The target is a Shewanella protein annotated as containing an antitoxin Xre/MbcA/ParS-like toxin-binding domain, and the sequence here may be just one domain of it.

Target sequence: MSTAHTNYQELKNALKCFFSVEEQMYLIPILLSWAGNAEKAMFWFNHQKIPAFGGQTAKLVCENGNQTLFMEYIHSAELGGYA

The binder is a 123-residue nanobody, numbered sequentially rather than by an antibody scheme.

Starting sequence: QVQLVESGGGLAKPGGSLRLSCVATGTISNLIATGWYRQAPGKDRELVAEITGFGIITYADSVKGRFTISRDDAKNAVYLQMSDLKSEDTAVYYCNIRLARRPFFPDDEDSYWGQGTRVTVSS

Predicted complex (target, then binder):
């Protein structure tokens, strides 16, 4: 198994409670591109305060039921929109 | 490079209203937040109001209920509607924009400031 495949599976397992399979297929490659591996991606997800969400982490945004807004954030940031 | 131009300042009486405008020119990418600060004579510059990319708003306690911040993304503009003005609101008001240098890592930011617009509230 390649390291990229293992990283994908680790993120999938961690994120499946918040995101559909289709959302995971969009999101996980993007997170890995920024972070380099699953450990760093999950550290970001759990701990990085996001100013666009008033300083909430991605985890908190998703725990509050705002996954749709989080996916919009990911899309906007890919286009150079909001941080 | 981002340039900010403020307008709308001037003289007001207590209880009056003013509307400040700030238009940004240049490339706006990775917006962290934009808003207004003010500096009264002999005091430090303080946050008045700030709005993030997804519309999360913070006000200083001293202006809550009297001032309203809004943003027009199509015009790259931010506005401060000031109502029920008090002499304590007399200051130079500065527009600010904070941009992340790359997406997803907002701790590495650039900050841009306008030259300021004076607001004077006197009887």

The site on the target combines helical residues, including W34, W44, Y73, I74 and A77, with loops around P51–G54 and L79–Y82. All structures, and the effect of every sequence change, come from prediction rather than experiment. Each variant is compared with the template, the best design up to that point. Mutations are always in the binder, and target residues are marked as such.

## Variant 1: positions 53, 102 and 103

With G53A in CDR2 and R102N and P103I in CDR3, the modelled interface improves. P103 meets only target A77, whereas isoleucine also lies against target Y73 and I74 and gains a backbone hydrogen bond to Y73. Unlike proline, it has an amide hydrogen to donate. A53 and N102 make little contact, so I103 is the likeliest cause, though it is not isolated. The pose shifts, bringing binder F104 against target L31 and breaking CDR1 backbone bonds to target G80 and G81. This becomes the template.

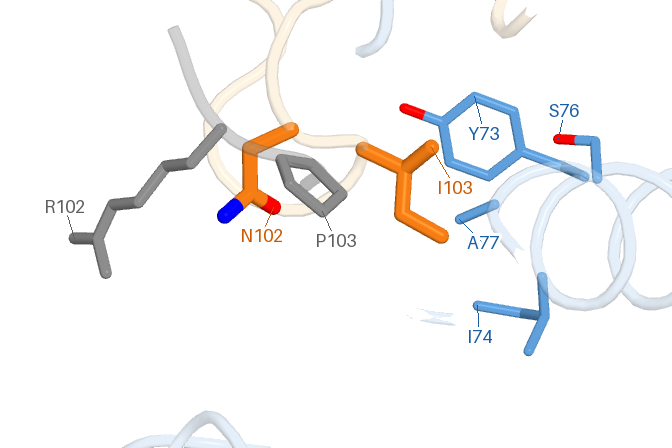
P103I and R102N near target Y73, I74 and A77, with old side chains gray, new ones orange and target residues blue. Here and below, any dashes link polar atoms that lie close in one sampled model; some don't hold up in repeat predictions, and the text doesn't count them.

## Variant 2: positions 30, 106 and 110

Combining N30K in CDR1 with P106G and D110R in CDR3 is predicted to be severely damaging. No reliable binding arrangement emerges. Of the original residues, only P106 has substantial contacts, with target Q48 and P51. Glycine would remove that ring and loosen the loop, but the added positive charges may also matter.

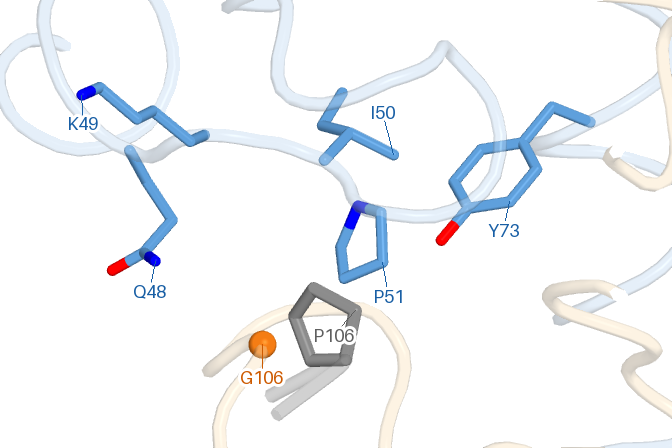
P106G near target Q48 and P51.

## Variant 3: position 104

F104Y alone is predicted to be damaging. Phenylalanine sits among target I30, L31, W34, W44 and I74, with a backbone hydrogen bond to W44. Tyrosine adds a bond to target E78 but loses I30 and L31. The polar gain apparently cannot repay the lost hydrophobic contact.

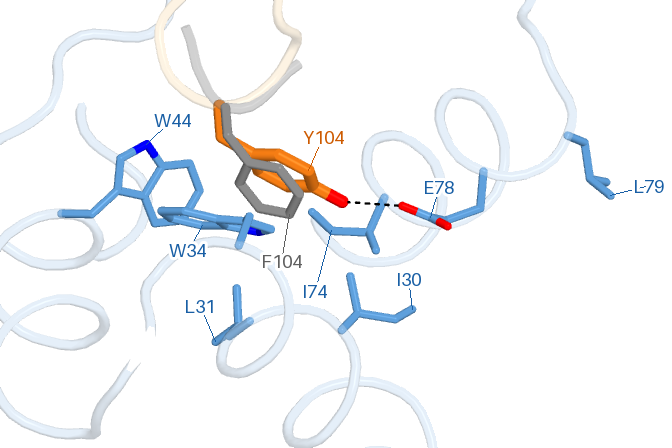
F104Y among target I30, L31, W34, W44 and E78.

## Variant 4: positions 104, 105 and 107

F104M, F105N and D107E, all in CDR3, make the modelled interface deteriorate sharply. The binder cannot be placed with confidence. Two rings that met target W34 disappear together, while D107 had only marginal contact, so lost aromatic surface is a plausible cause.

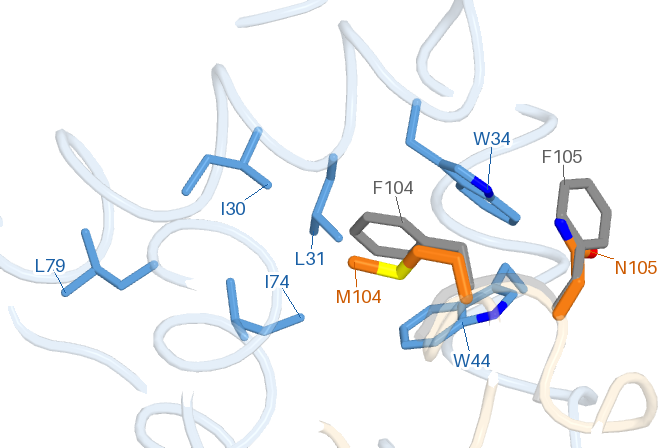
F104M and F105N near target W34 and W44.

## Variant 5: position 29

S29N in CDR1 is predicted to be tolerated, with no clear change. Serine grazes target Y82, while asparagine rests against target G80 without forming a hydrogen bond. The template keeps serine.

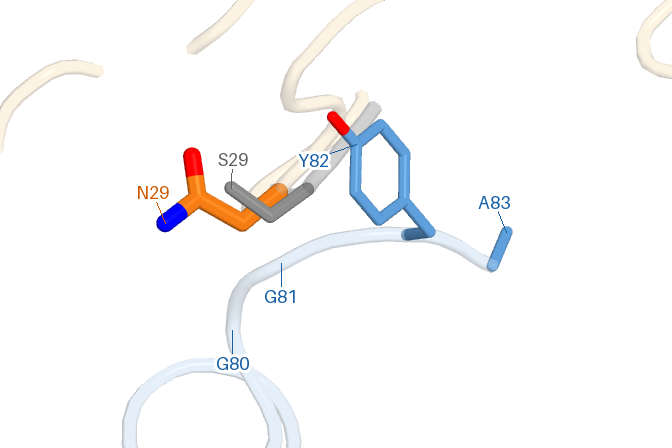
S29N beside target G80 and Y82.

## Variant 6: positions 57, 102 and 103

When I57L in CDR2 joins the reversions N102R and I103P, the modelled interface deteriorates greatly. The placement becomes uncertain. Only I103 had steady contacts, which suggests that its hydrophobic side chain and backbone bond are missed.

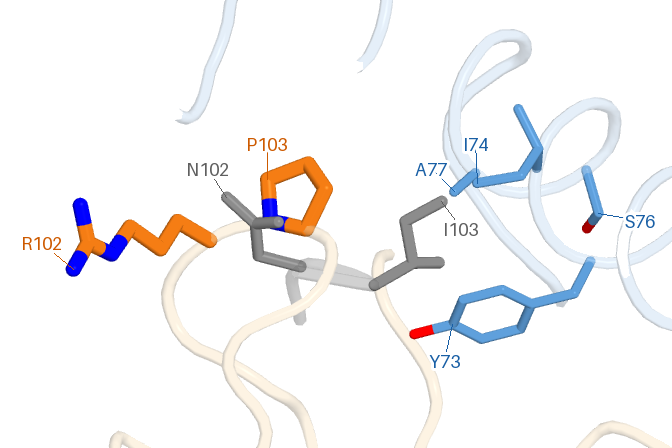
I103P and N102R near target Y73, I74 and A77.

## Variant 7: position 56

The single CDR2 mutation I56R is predicted to be damaging. Isoleucine touches target F53 and G54, but arginine keeps only G54. A long, charged side chain seems a poor partner for the target's phenyl ring.

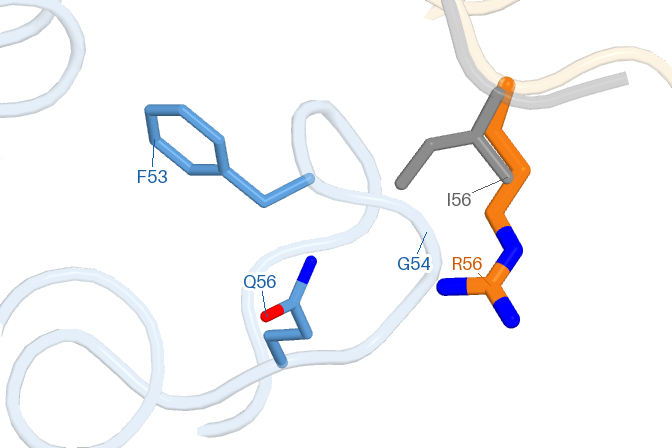
I56R beside target F53 and G54.

## Variant 8: positions 54, 103 and 104

Under F54V in CDR2, with I103L and F104K, the modelled interface deteriorates. F54 spans target A52, F53, L69 and Y73, of which the smaller valine reaches only F53. L103 loses target I74. K104 keeps the backbone bond, but its side chain meets only target W34. All three shed hydrophobic contact, so the blame cannot be divided.

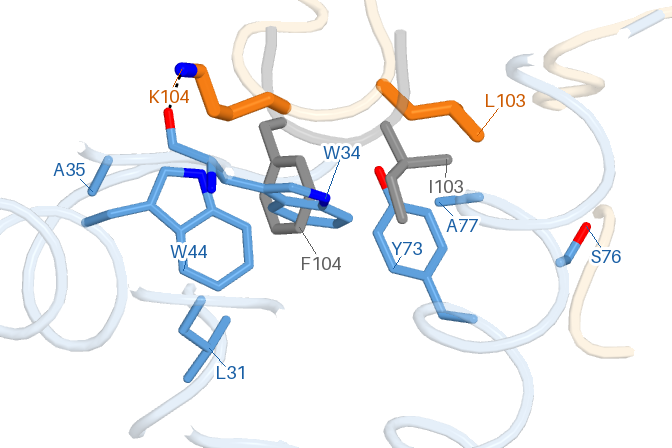
F104K and I103L near target W34, W44 and Y73.

## Variant 9: positions 30, 54 and 110

The set N30S, F54Y and D110E is predicted to be advantageous. Tyrosine preserves the contacts of F54 and adds a hydrogen bond to the backbone of target Y73. S30 only brushes target S76 and A77, and E110 has no steady partner. The hydroxyl of Y54 probably helps because, unlike that of Y104, it costs no packing. All three are carried forward.

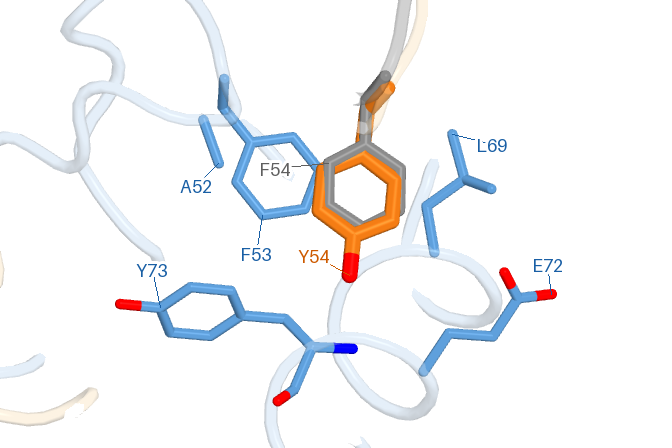
F54Y among target A52, F53, L69 and Y73.

## Variant 10: position 104

F104H on its own is predicted to be severely damaging. No dependable complex is modelled. Histidine is aromatic but smaller and more polar, so the pocket around target W34 and W44 appears to need hydrophobic bulk as well as a flat ring.

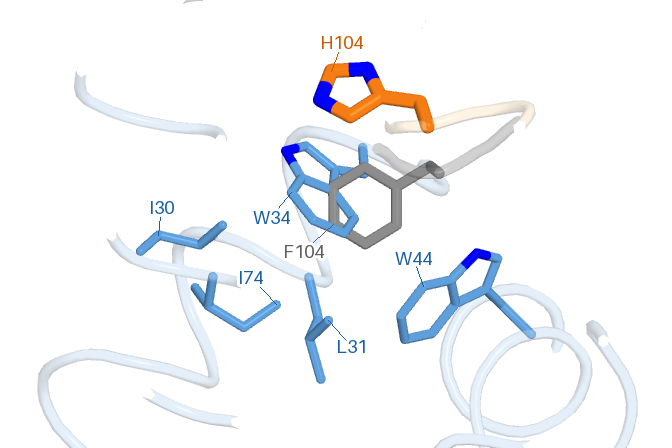
F104H near target I30, L31, W34 and W44.

## Variant 11: positions 29, 56 and 107

S29Q, I56Q and D107K are introduced together, and the modelled interface improves. Q29 keeps the contact that serine makes with target G80 in this template and hydrogen-bonds to the backbone of target A77. Binder Q56 retains target F53, which arginine lost, and bonds to the backbone of target G54. Y54 gains a backbone bond to target A52, while K107 has no steady contact. The neutral amides seem well suited to exposed backbone, although neither is tested alone. This is the new template.

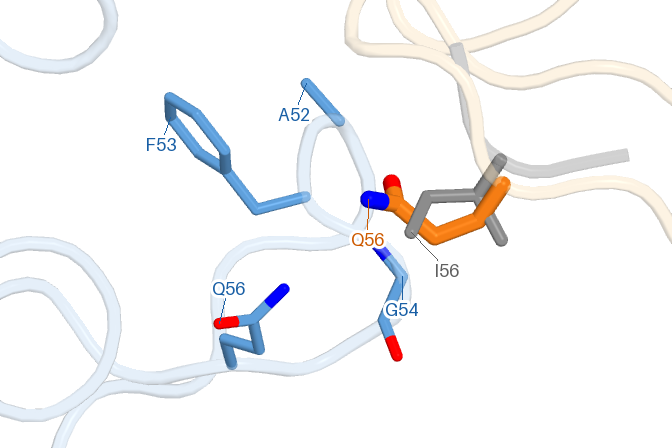
I56Q beside target F53 and G54.

## Variant 12: position 105

F105N, now by itself, is predicted to be advantageous. In this template neither side chain steadily touches the target, so direct contacts do not explain the gain. The result does suggest that this mutation was not the main problem in variant 4. N105 joins the template, in which Q29 now bonds to the backbone of target S76 and A77 and lies against target L79.

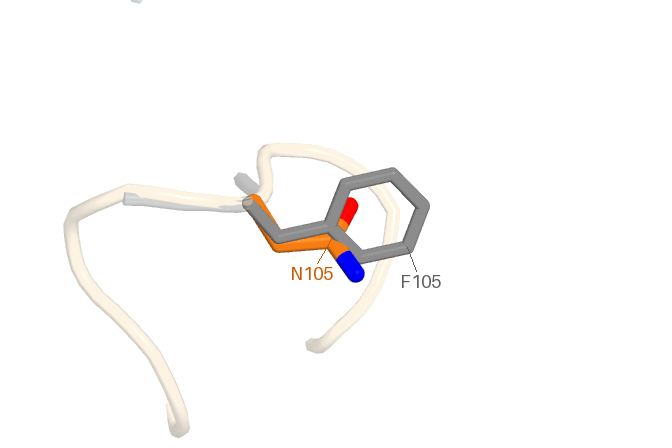
F105N, with no target residue close enough to be drawn.

## Variant 13: positions 29, 103 and 104

Q29F, I103M and F104M together are predicted to be highly damaging. The model finds no convincing way to seat the binder. Phenylalanine lacks the hydrogen-bonding amide of Q29, and flexible methionines may fill the hydrophobic site less well than a branched chain and a ring.

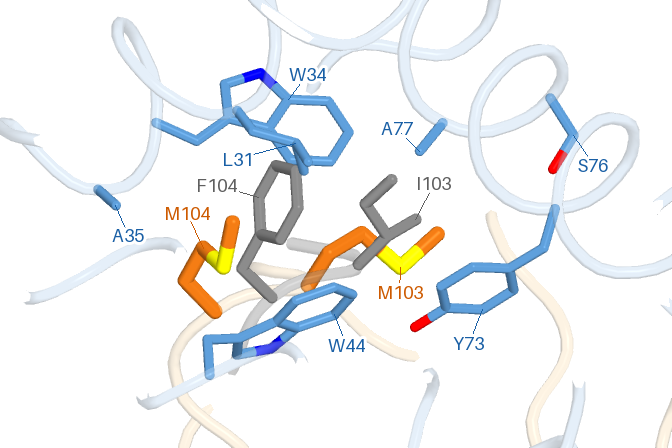
F104M and I103M near target W34, W44 and Y73.

## Variant 14: positions 29, 54 and 103

With Q29F, Y54F and I103L, the modelled interface deteriorates steeply. The binder's position is unresolved. Two hydrogen-bonding groups are removed, and leucine lost target I74 in variant 8. F54 served in earlier templates, so its return is unlikely to be the whole explanation.

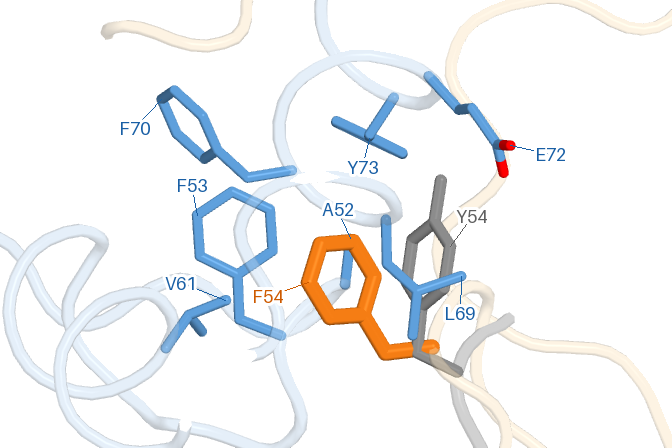
Y54F near target A52, F53, L69 and Y73.

## Variant 15: positions 31, 52 and 104

L31N in CDR1, T52I in CDR2 and F104A are predicted to be strongly damaging. Alanine keeps only target W34 from the pocket, and I52 lacks threonine's hydrogen bond to the backbone of target A52. Position 31 is marginal either way. Binder S30 and Y54 also lose hydrogen bonds, so the disturbance spreads beyond the mutated sites.

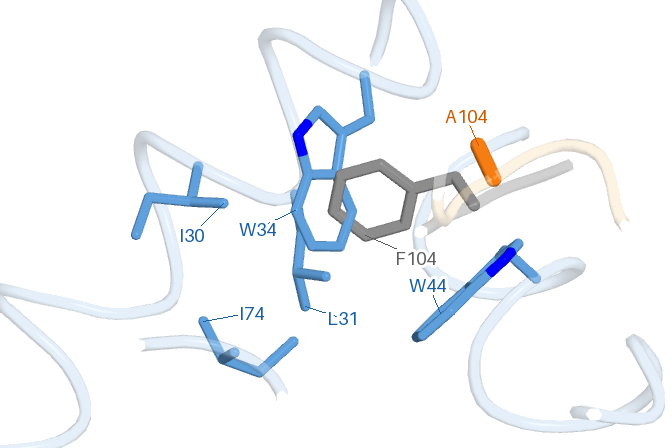
F104A near target W34, W44 and I74.

## Variant 16: positions 28, 29 and 103

After I28S and Q29H in CDR1, plus I103F, the modelled interface deteriorates markedly. The backbone bonds of I28 to target G81 and Y82 vanish, as do all steady contacts at position 29. F103 trades target I74 for S76. The loosened CDR1 and the poorer hydrophobic fit may both contribute.

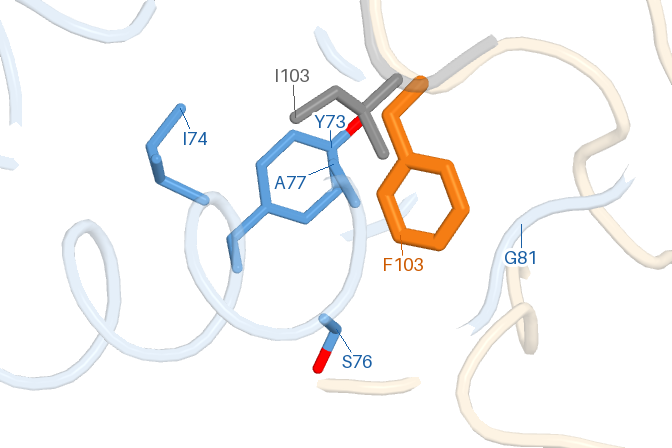
I103F near target Y73, I74, S76 and A77.

## Variant 17: positions 30, 32 and 102

The combination of S30Q, I32L and N102A is predicted to be very damaging. No trustworthy pose results. In the template, S30 hydrogen-bonds to target S76 and A77, I32 rests against target P51, and N102 skims target W34. Glutamine may be too long for serine's place, though the other mutations cannot be excluded.

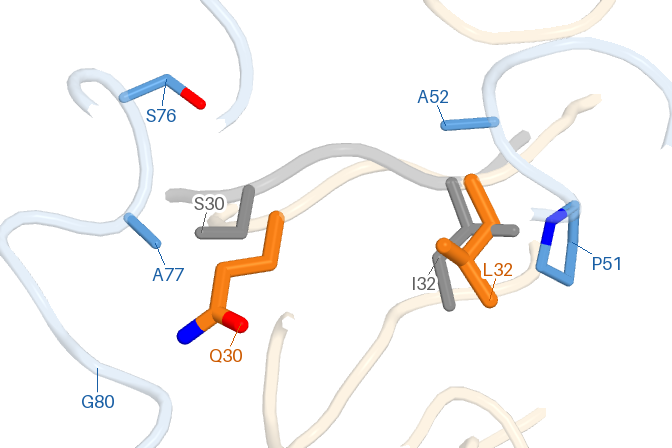
S30Q and I32L near target P51, S76 and A77.

## Variant 18: positions 28, 30 and 103

I28W, S30T and I103W cause the modelled interface to deteriorate heavily. W28 loses the backbone bond to target Y82, and T30 loses serine's hydrogen bonds. W103 reaches target I30, W34, W44 and E78, but binder F104 loses target I30, L31 and I74. The tryptophan seems to compete with its neighbor for the pocket, so its extra contacts need not be a benefit.

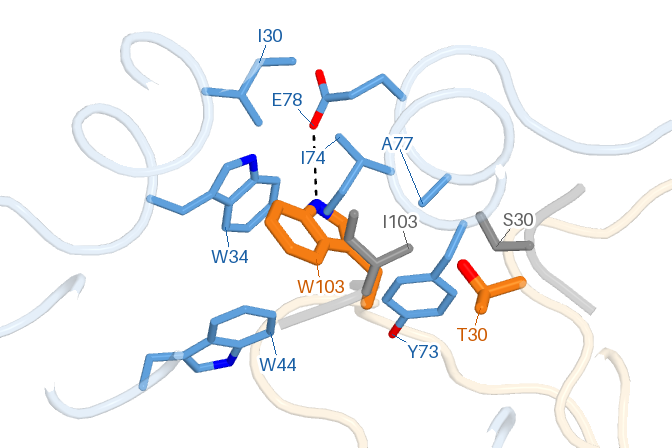
I103W and S30T near target W34, W44, Y73 and A77.

## What the predictions favor

The best design is variant 12, whose modelled interface is confident and greatly improved over the start. It carries S29Q, N30S, G53A, F54Y, I56Q, R102N, P103I, F105N, D107K and D110E.

Final sequence: QVQLVESGGGLAKPGGSLRLSCVATGTIQSLIATGWYRQAPGKDRELVAEITAYGQITYADSVKGRFTISRDDAKNAVYLQMSDLKSEDTAVYYCNIRLARNIFNPKDEESYWGQGTRVTVSS

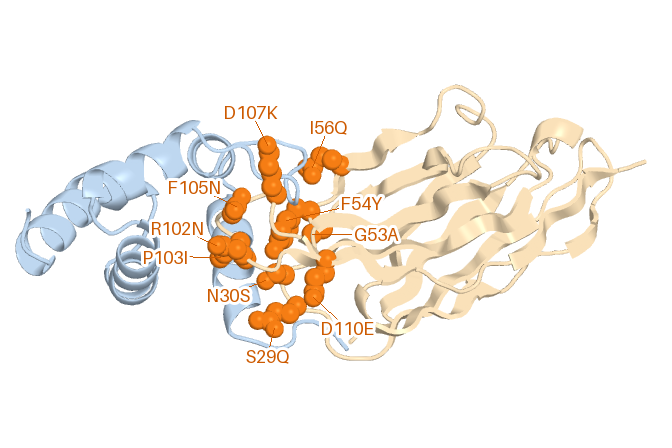
The final complex, with the target pale blue, the binder pale orange and the changed side chains as orange spheres.

The predictions favor a hydrophobic CDR3 core. Binder F104 fills the pocket formed by target I30, L31, W34, W44 and I74, while I103 covers target Y73, I74 and A77. Both also hydrogen-bond through their backbone. Binder P106 and I32 supply nonpolar contact with target P51.

Around this core, the models favor neutral side chains that bond to the target's backbone: T52, Y54 and Q56 in CDR2, and Q29 and the small S30 in CDR1, beside the backbone pairing of I28. Position 54 also benefits, it appears, from a ring broad enough to reach target L69 and Y73. Asparagine is preferred to phenylalanine at 105, for reasons the contacts do not reveal.

The clearest things to avoid are polar rings at 104 and arginine at 56, each tested alone. Combined mutations also argue against small, flexible or charged residues at 104, proline or bulky aromatics at 103, and removing the hydrogen-bonding groups of CDR1.